Designing a nanobody against an Acidobacteriota DUF6841 protein

Our target is a DUF6841 domain-containing protein from an Acidobacteriota bacterium: MNQTPLQTLLAYVHAFESLRADEVISFYELPCTFIRPDGVWIVQDEATALVLANHLIDHAKGQGYRKTEVCEIAMRTLAPELIELNGVFIRYGESQAELARFGFTYILHGNNNEWKIVVAVAHSAVTATTLLSPAAGE

Our starting binder is this nanobody: EVQLVESGGGLVQPGGSLRLSCTASGMLYLFGSMGWYRQAPGNQRELAATISSRGRTNYADSVKGRFTISRDKNTVYLQMNSLKPEDTAVYYCHLGFDTLEPGDIDYWGQGTQVTVSS

Here is the predicted structure of the unmutated complex.
């Protein structure tokens, strides 16, 4: 069965909503690079990824996490096996309480009809600035 | 489970110095920043200093130039010089890190009392 990059993203969100660390980490290709404005980390192996995922999931449980909404999704095909996928995640708790909102930018690597995250960037949720777009008119 | 163990607090005269230390258990220190927050009676907990896993430091304006944060693997140190009565507080070790997704995950020590008094 072949999943599209978008289907893979949605399956990843579902895995996180199920609070299953082993399923969450299965969407990452290791070693995977994680980038934030304040740091860069490389997760080398599955054992380390499981430790990190369990801490994230335990934290989400403690906040009363229930679901994630994905919006403002955009995709660029960099090569047949390389996709850049970005958007906004919004985490909700009970009674639709917004727990977190952040932008994501993933590089997905394709192999054997399967997409995995090989670079994961998280940043503030912002509207894109189109300075090099033809529509911006310079 | 993450445990943060502080030491080095105490009573000191104005102008004196103290050195705090905090040791983190486990491997999470590799993926985040460590630092010190402080809380005086009746006040909210506030940042004193942080140091990232790559050594980037950040200081509150009130302590800049007098406090120096440093880090050796899983242990973070706060050298506090030229101490003032206003520095009197409980100092809490902090480990903050991101995981596979941002989570604003914070771990706190039990705190160590610093008292600056003549």
């Amino acid at each position: 069965m072949n999943q599209t990059p978008l289907q893979t993203l949605l399956a990843y969100v579902h895995a996180f909503e199920s609070l299953r660390a082993d399923e969450v980490i299965s969407f990452y290709e290791l070693p995977c690079t994680f980038i934030r404005p304040d740091g860069v980390w490389i997760v080398q192996d599955e054992a380390t990824a499981l430790v990190l995922a369990n801490h994230l999931i335990d934290h989400a449980k403690g906040q009363g996490y229930r679901k994630t909404e994905v919006c403002e999704i955009a995709m660029r095909t960099l090569a047949p096996e390389l996709i850049e996928l970005n958007g906004v995640f919004i985490r909700y708790g009970e009674s639709q309480a917004e727990l977190a909102r952040f932008g994501f930018t993933y590089i997905l690597h394709g192999n054997n009809n399967e997409w995995k995250i090989v670079v994961a960037v998280a940043h503030s949720a912002v509207t894109a600035t189109t300075l090099l777009s033809p529509a911006a008119g310079e | 489970e993450v445990q943060l163990v502080e030491s080095g607090g105490g009573l000191v005269q104005p102008g004196g110095s103290l050195r705090l230390s905090c040791t983190a258990s486990g491997m999470l220190y590799l993926f985040g920043s460590m630092g010190w927050y402080r809380q005086a009676p009746g006040n909210q907990r506030e940042l004193a200093a942080t140091i990232s896993s790559r050594g980037r430091t950040n200081y509150a304006d009130s302590v800049k130039g007098r406090f120096t944060i440093s880090r050796d693997k899983n242990t973070v140190y706060l050298q506090m010089n030229s101490l003032k009565p206003e520095d009197t507080a409980v100092y809490y070790c902090h480990l903050g890190f991101d995981t596979l997704e941002p989570g604003d995950i914070d771990y706190w020590g039990q705190g160590t009392q610093v008292t600056v008094s003549s």

Numbering runs sequentially along each chain, with no antibody scheme. Every structure and binding outcome here is computed, not measured.

The site includes a target helix bearing Leu52, His55, Leu56 and His59, and strands bearing Phe34, Arg36, Trp41, Arg91 and Phe102. The nanobody approaches with Met27, Leu28 and Phe31 in CDR1, and residues 97 to 107 in CDR3. Each design is compared with the incumbent, the best so far.

We begin in CDR3 with Thr99 to Gly and Pro102 to Tyr. The predicted consequence is greatly weakened binding. Thr99 lay against target Leu56, and Pro102 against target Arg36, Phe102 and Ala122. The variant has no reliable pose, though losing proline's rigidity while adding a flexible glycine may unsettle the loop.

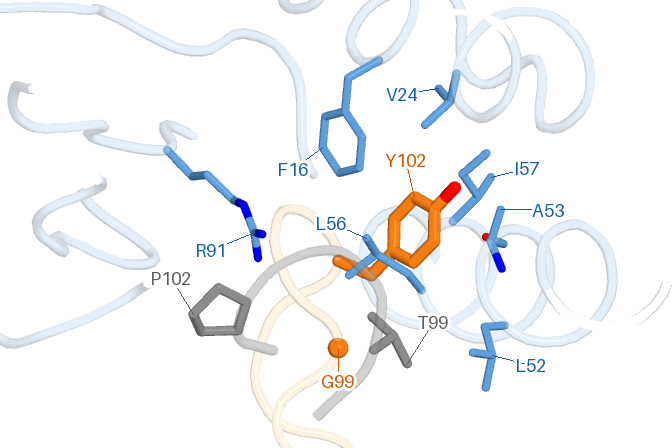
Pro102 to Tyr and Thr99 to Gly, laid onto the earlier pose near target Leu52, Leu56 and Arg91, with old side chains gray, new ones orange and target residues blue. In every panel, a dashed line is a polar contact in that particular model; the description keeps to bonds found in a majority of the models.

With Phe97 to Leu and Leu100 to Phe, the design is predicted to perform better than the incumbent. Residue 97 keeps target His55 but releases Leu52. Phe100 retains the leucine's contacts with target Tyr28, Phe34, Leu52 and Ala53 and adds Ile25 and Ala49, suggesting that a ring fills this hydrophobic patch more fully. Both substitutions carry forward.

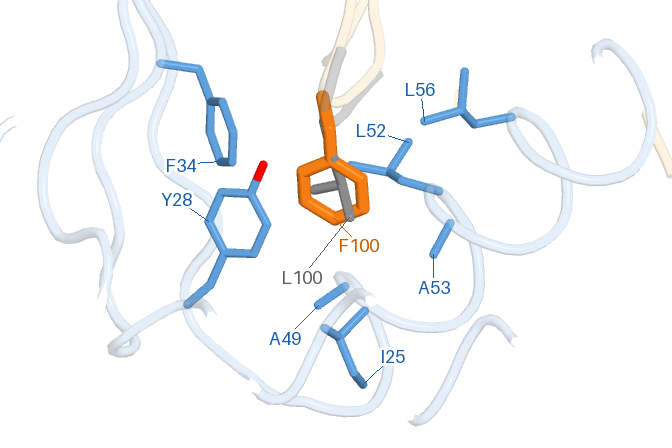
Leu100 to Phe among target Ile25, Tyr28, Phe34 and Leu52.

Next we examine Gly32 to Ala in CDR1, Ser53 to Asn in CDR2 and Pro102 to Leu, and the computed result is a gain. Ala32 makes no lasting contact, and Asn53 only grazes target Val40. The pose shifts: Leu102 lies against target Leu56, His59 and Arg91, with backbone hydrogen bonds to His59 and Gln63, while binder Phe31 gains a backbone bond to target Trp41. Unlike proline, leucine has a backbone NH to donate, which may help. All three stay.

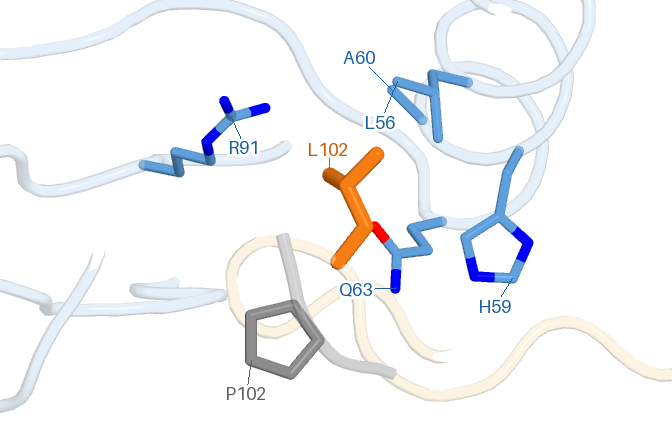
Pro102 to Leu near target Leu56, His59 and Gln63, with the old binder laid onto the new pose.

Phe31 to Tyr with Phe100 to Leu is predicted to destabilize the complex greatly. Tyr31 bonds to the backbone of target Ile42 but loses Val43 and the bond to Trp41. Residue 100, in this pose beside target Pro37, Ala122 and His123, loses target Arg36 and Phe102. The new polar contact apparently cannot repay those losses.

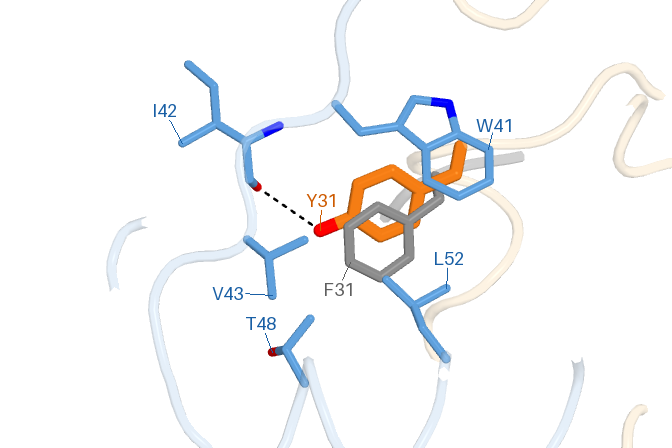
Phe31 to Tyr beside target Trp41, Ile42 and Val43.

In CDR1, Leu28 to Met and Leu30 to Gln weaken predicted binding. Met28 keeps target Leu52 and His55 and adds Val51, while residue 30 just brushes Thr48 either way. These contacts do not explain the decline.

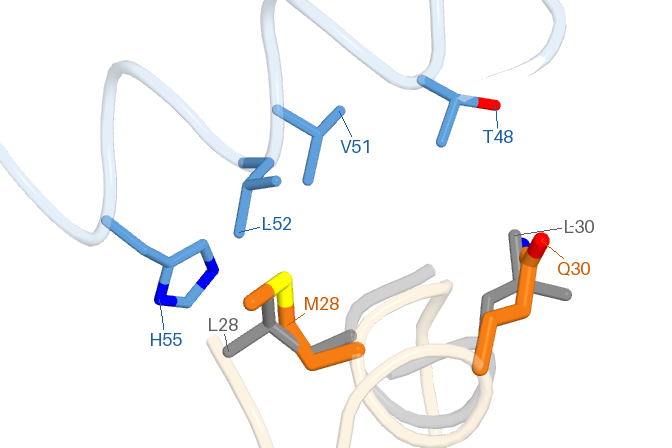
Leu28 to Met and Leu30 to Gln near target Thr48, Val51, Leu52 and His55.

Pairing Phe31 to Tyr with Leu102 to Tyr gives a design that performs worse in the prediction. Tyr31 again trades the target Trp41 bond for one to Ile42. Tyr102 reaches target Phe16 and Ala60 but stops packing against His59, and binder Leu28 and Thr99 lose contacts with the helix. The bulkier residues may displace their neighbours.

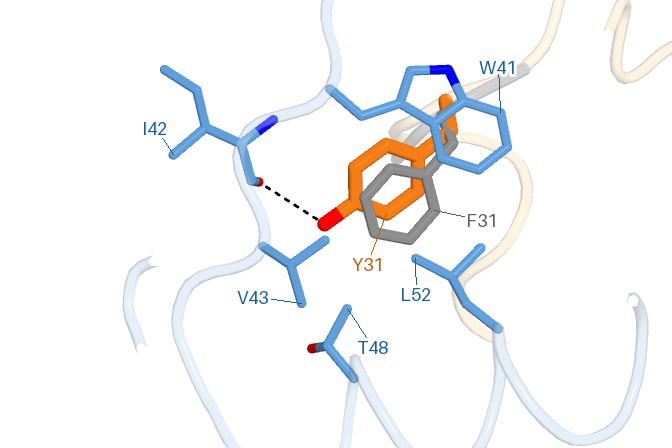
Phe31 to Tyr among target Trp41, Ile42, Thr48 and Leu52.

For Met27 to Tyr, Leu28 to Arg and Leu102 to Tyr, the computed result is a large loss. No dependable pose emerges. Met27 covered target Thr48 and Val51, and Leu28 covered Leu52 and His55, so added bulk and charge plausibly suit this largely nonpolar surface poorly.

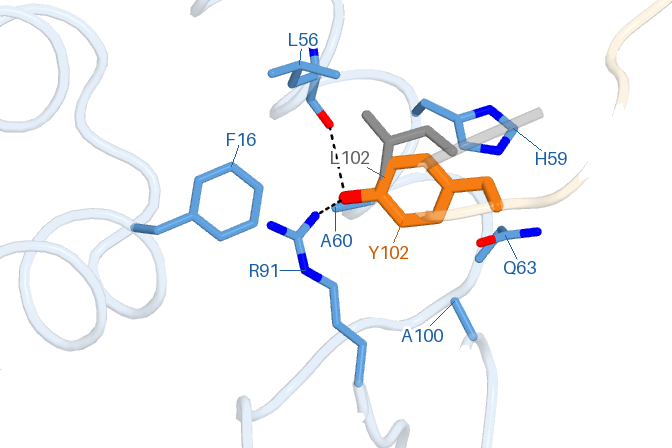
Leu102 to Tyr near target Phe16, Leu56, His59 and Arg91.

Phe31 to Ile with Ile105 to Ser is expected to destabilize the complex severely, and the model cannot place this variant with confidence. Phe31 spanned target Trp41, Val43, Thr48 and Leu52, and Ile105 rested on His59. Both replacements offer less hydrophobic surface, a likely cost.

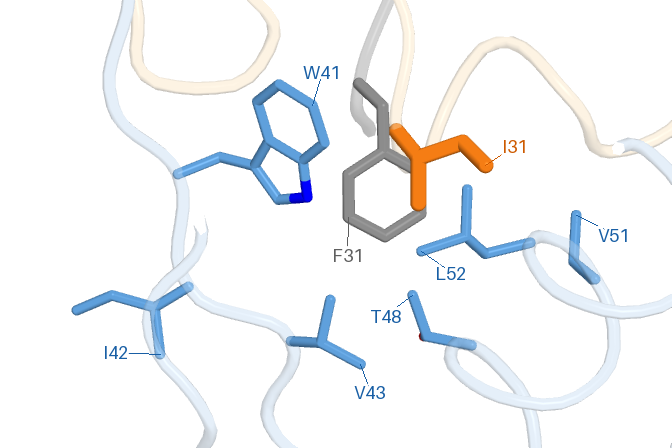
Phe31 to Ile near target Trp41, Val43, Thr48 and Leu52.

The predicted consequence of Asn53 to Trp and Leu97 to Trp is much weaker binding. Trp53 reaches target Trp41, while residue 97 leaves Trp41 for Leu52, His55 and Leu56, and binder Leu28 loses Leu52. Crowding is possible, but the added contacts give no clear explanation.

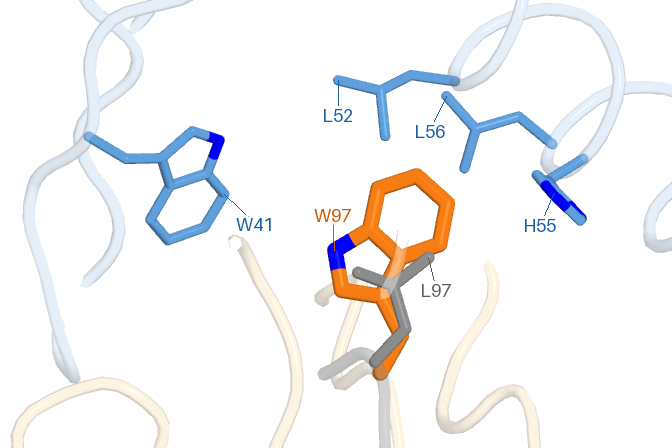
Leu97 to Trp near target Trp41, Leu52, His55 and Leu56.

With Gly103 to Thr and Asp104 to Arg, modelled performance falls below the incumbent's. Both positions only skimmed target His59, and Thr103 remains peripheral. Arg104 forms a salt bridge with target Asp38 but approaches the positive Arg36. The pose shifts and CDR1 loses contacts, including Phe31's bond to target Trp41, perhaps outweighing the bridge.

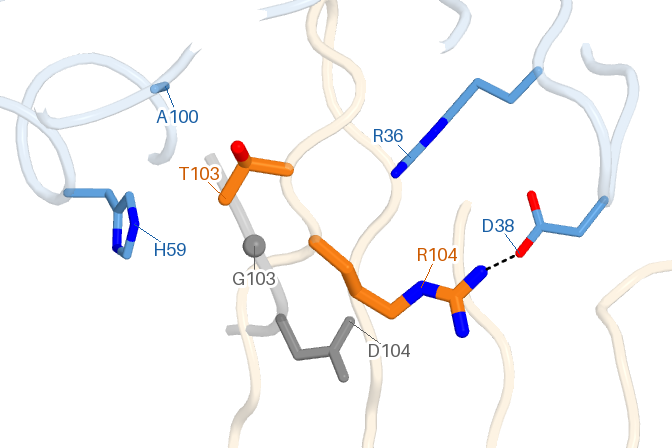
Gly103 to Thr and Asp104 to Arg near target Arg36, Asp38 and His59.

Now we examine Asn58 to Lys in CDR2 and Asp98 to Pro, and the prediction is a gain. Residue 58 has no stable target contact before or after. Asp98 sat near the negative target Asp38, whereas Pro98 rests on Trp41, and binder Phe100 now meets target Phe34 and Trp41. Relieved repulsion and a stiffer loop are plausible reasons, though neither substitution is tested alone. Both join the incumbent.

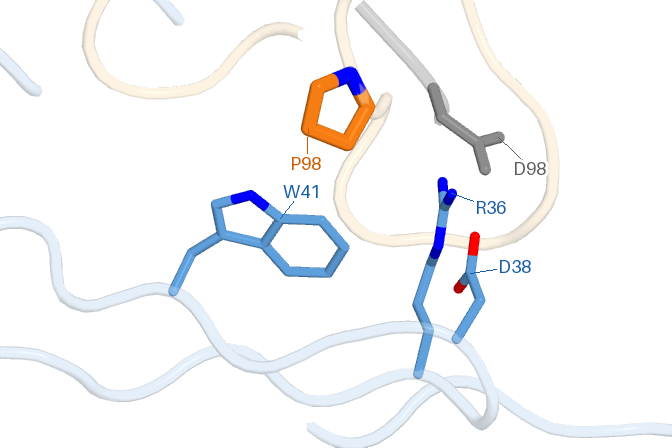
Asp98 to Pro beside target Arg36, Asp38 and Trp41.

Pro98 to Asp with Phe100 to Leu strongly destabilizes the modelled complex. The pose shifts, and Asp98 scarcely reaches target Trp41, where proline packed. Residue 100 leaves target Phe34, Trp41 and Leu52 for Phe102, Ala122 and His123, and binder Glu101 loses its salt bridge to target Arg91. Pro98 and Phe100 may together hold the loop in place.

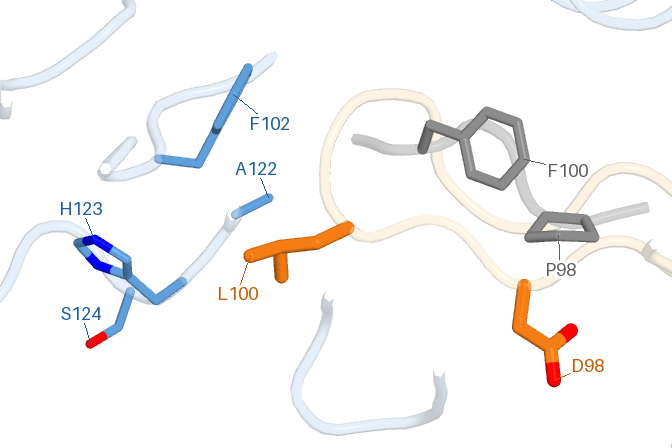
Phe100 to Leu and Pro98 to Asp with target Phe102, Ala122 and His123, the old binder laid onto the new pose.

Phe100 to Leu and Leu102 to Ile together weaken predicted binding. Leu100 keeps target Phe34 and Trp41 but misses Leu52. Leu102 touched target Phe102, Ala122 and His123, and isoleucine keeps only the first. Both seem to lack the reach of the residues they replace.

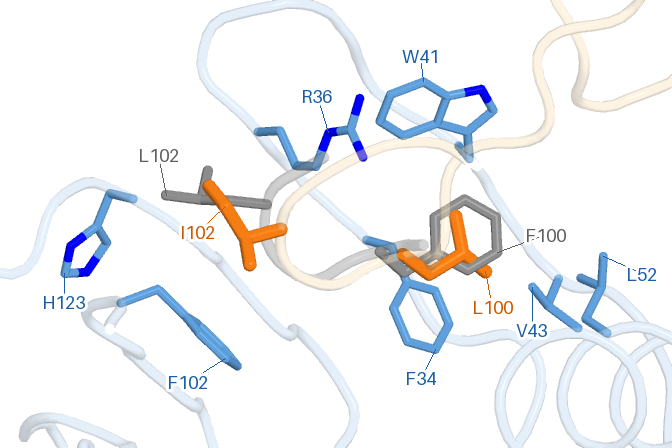
Phe100 to Leu and Leu102 to Ile near target Phe34, Trp41, Leu52 and Phe102.

The design with Asn53 to Phe and Leu102 to Phe is predicted to fare worse. Residue 53 goes from grazing target Trp41 to lying against it, and residue 102 exchanges target Ala122 for Pro37. Binder Phe100 and Ile105 lose target Leu52 and Leu56 respectively, suggesting that the new rings draw CDR3 from the helix.

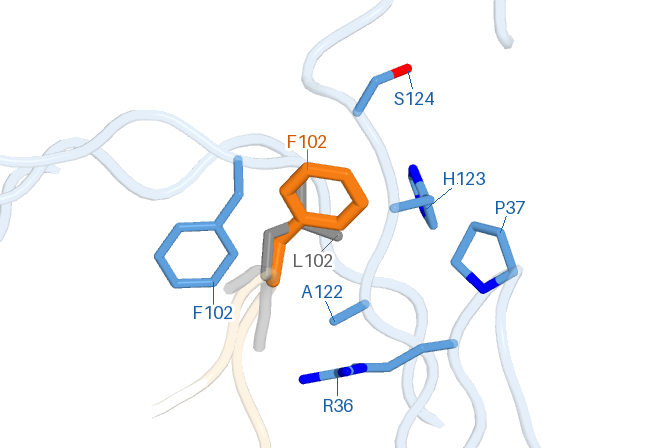
Leu102 to Phe near target Pro37, Phe102, Ala122 and His123.

For Leu28 to Phe, Pro98 to Ile and Ile105 to Val, we compute a large loss. Residue 28 moves from target His55 to Val51. Ile98 keeps Trp41 and adds Arg36, while the shorter Val105 keeps His59 but loses Leu56. Binder Met27 loses its helix contacts and Phe31 its backbone bond, so a loosened CDR1 may contribute.

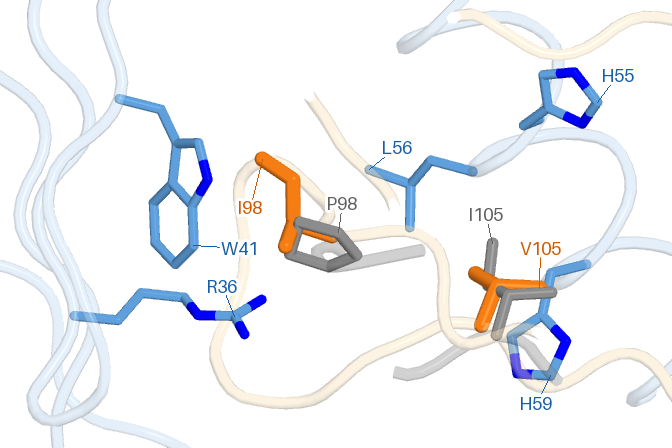
Pro98 to Ile and Ile105 to Val near target Arg36, Trp41, Leu56 and His59.

Leu97 to Thr with Gly103 to Val is predicted to destabilize the complex greatly. The smaller, polar Thr97 keeps target His55 but loses Leu52. Val103 preserves glycine's backbone bond to target Arg36, though its branched side chain may strain the loop.

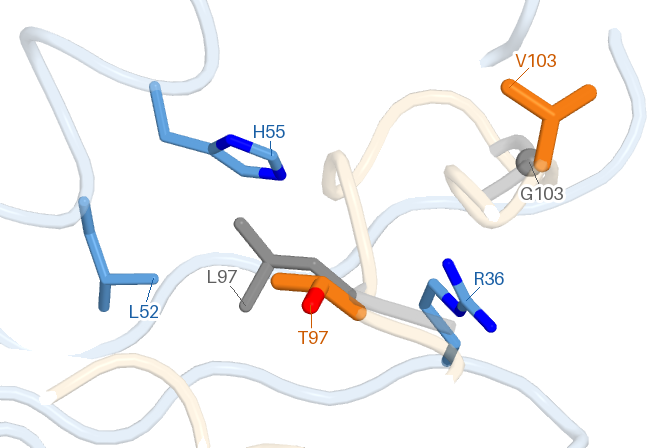
Leu97 to Thr and Gly103 to Val near target Arg36, Leu52 and His55.

Phe100 to Ile and Ile105 to Thr greatly weaken predicted binding, with no trustworthy pose. Phe100 bridged target Phe34, Trp41 and Leu52, and Ile105 covered Leu56 and His59. Shrinking both probably removes too much nonpolar packing.

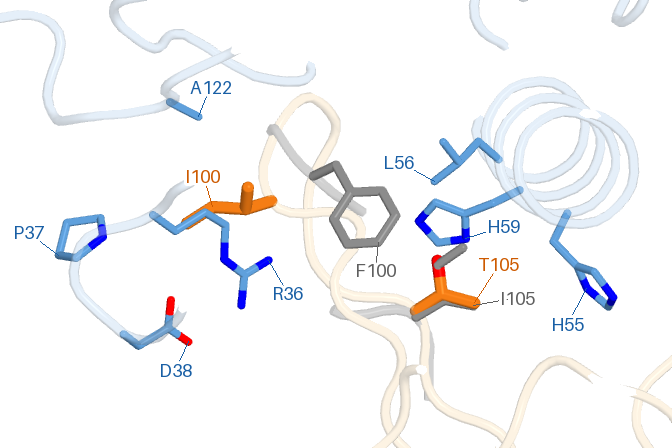
Phe100 to Ile and Ile105 to Thr, laid onto the earlier pose near target Arg36, Leu56 and His59.

The best design overall carries Ala32, Asn53, Lys58, Leu97, Pro98, Phe100 and Leu102. Its interface is confidently modelled, and its predicted binding far exceeds that of the start: EVQLVESGGGLVQPGGSLRLSCTASGMLYLFASMGWYRQAPGNQRELAATISNRGRTKYADSVKGRFTISRDKNTVYLQMNSLKPEDTAVYYCHLGLPTFELGDIDYWGQGTQVTVSS

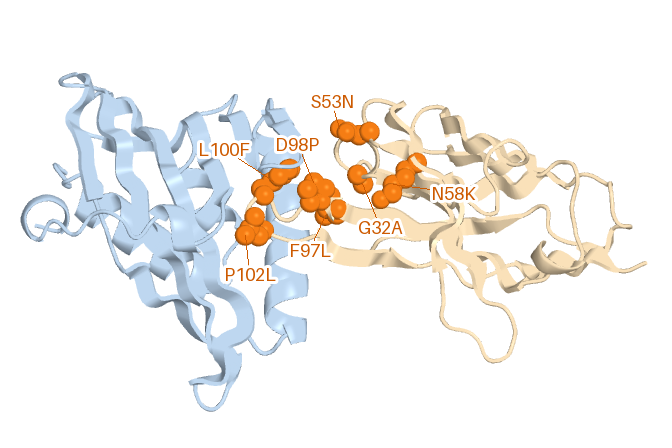
The final complex, target pale blue and binder pale orange, with side chains that differ from the start as orange spheres.

So what does this target want? Remembering that substitutions always came in groups, the predictions favor phenylalanines at binder positions 31 and 100, each spanning target Trp41 and Leu52, and proline at 98 against Trp41. They favor aliphatic side chains along the target helix, from Met27, Leu28, Leu97 and Ile105, and leucine at 102 against target Phe102, Ala122 and His123. Polar contacts complete the interface: binder Glu101 pairs with target Arg91, Asp104 and the Gly103 backbone with Arg36, and Tyr107 with His55.

The predictions argue against smaller residues at 100 or 105, tyrosine or isoleucine at 31, and aromatic rings at 53, 97 or 102. They also discourage aspartate at 98, near target Asp38, and arginine at 104, near target Arg36.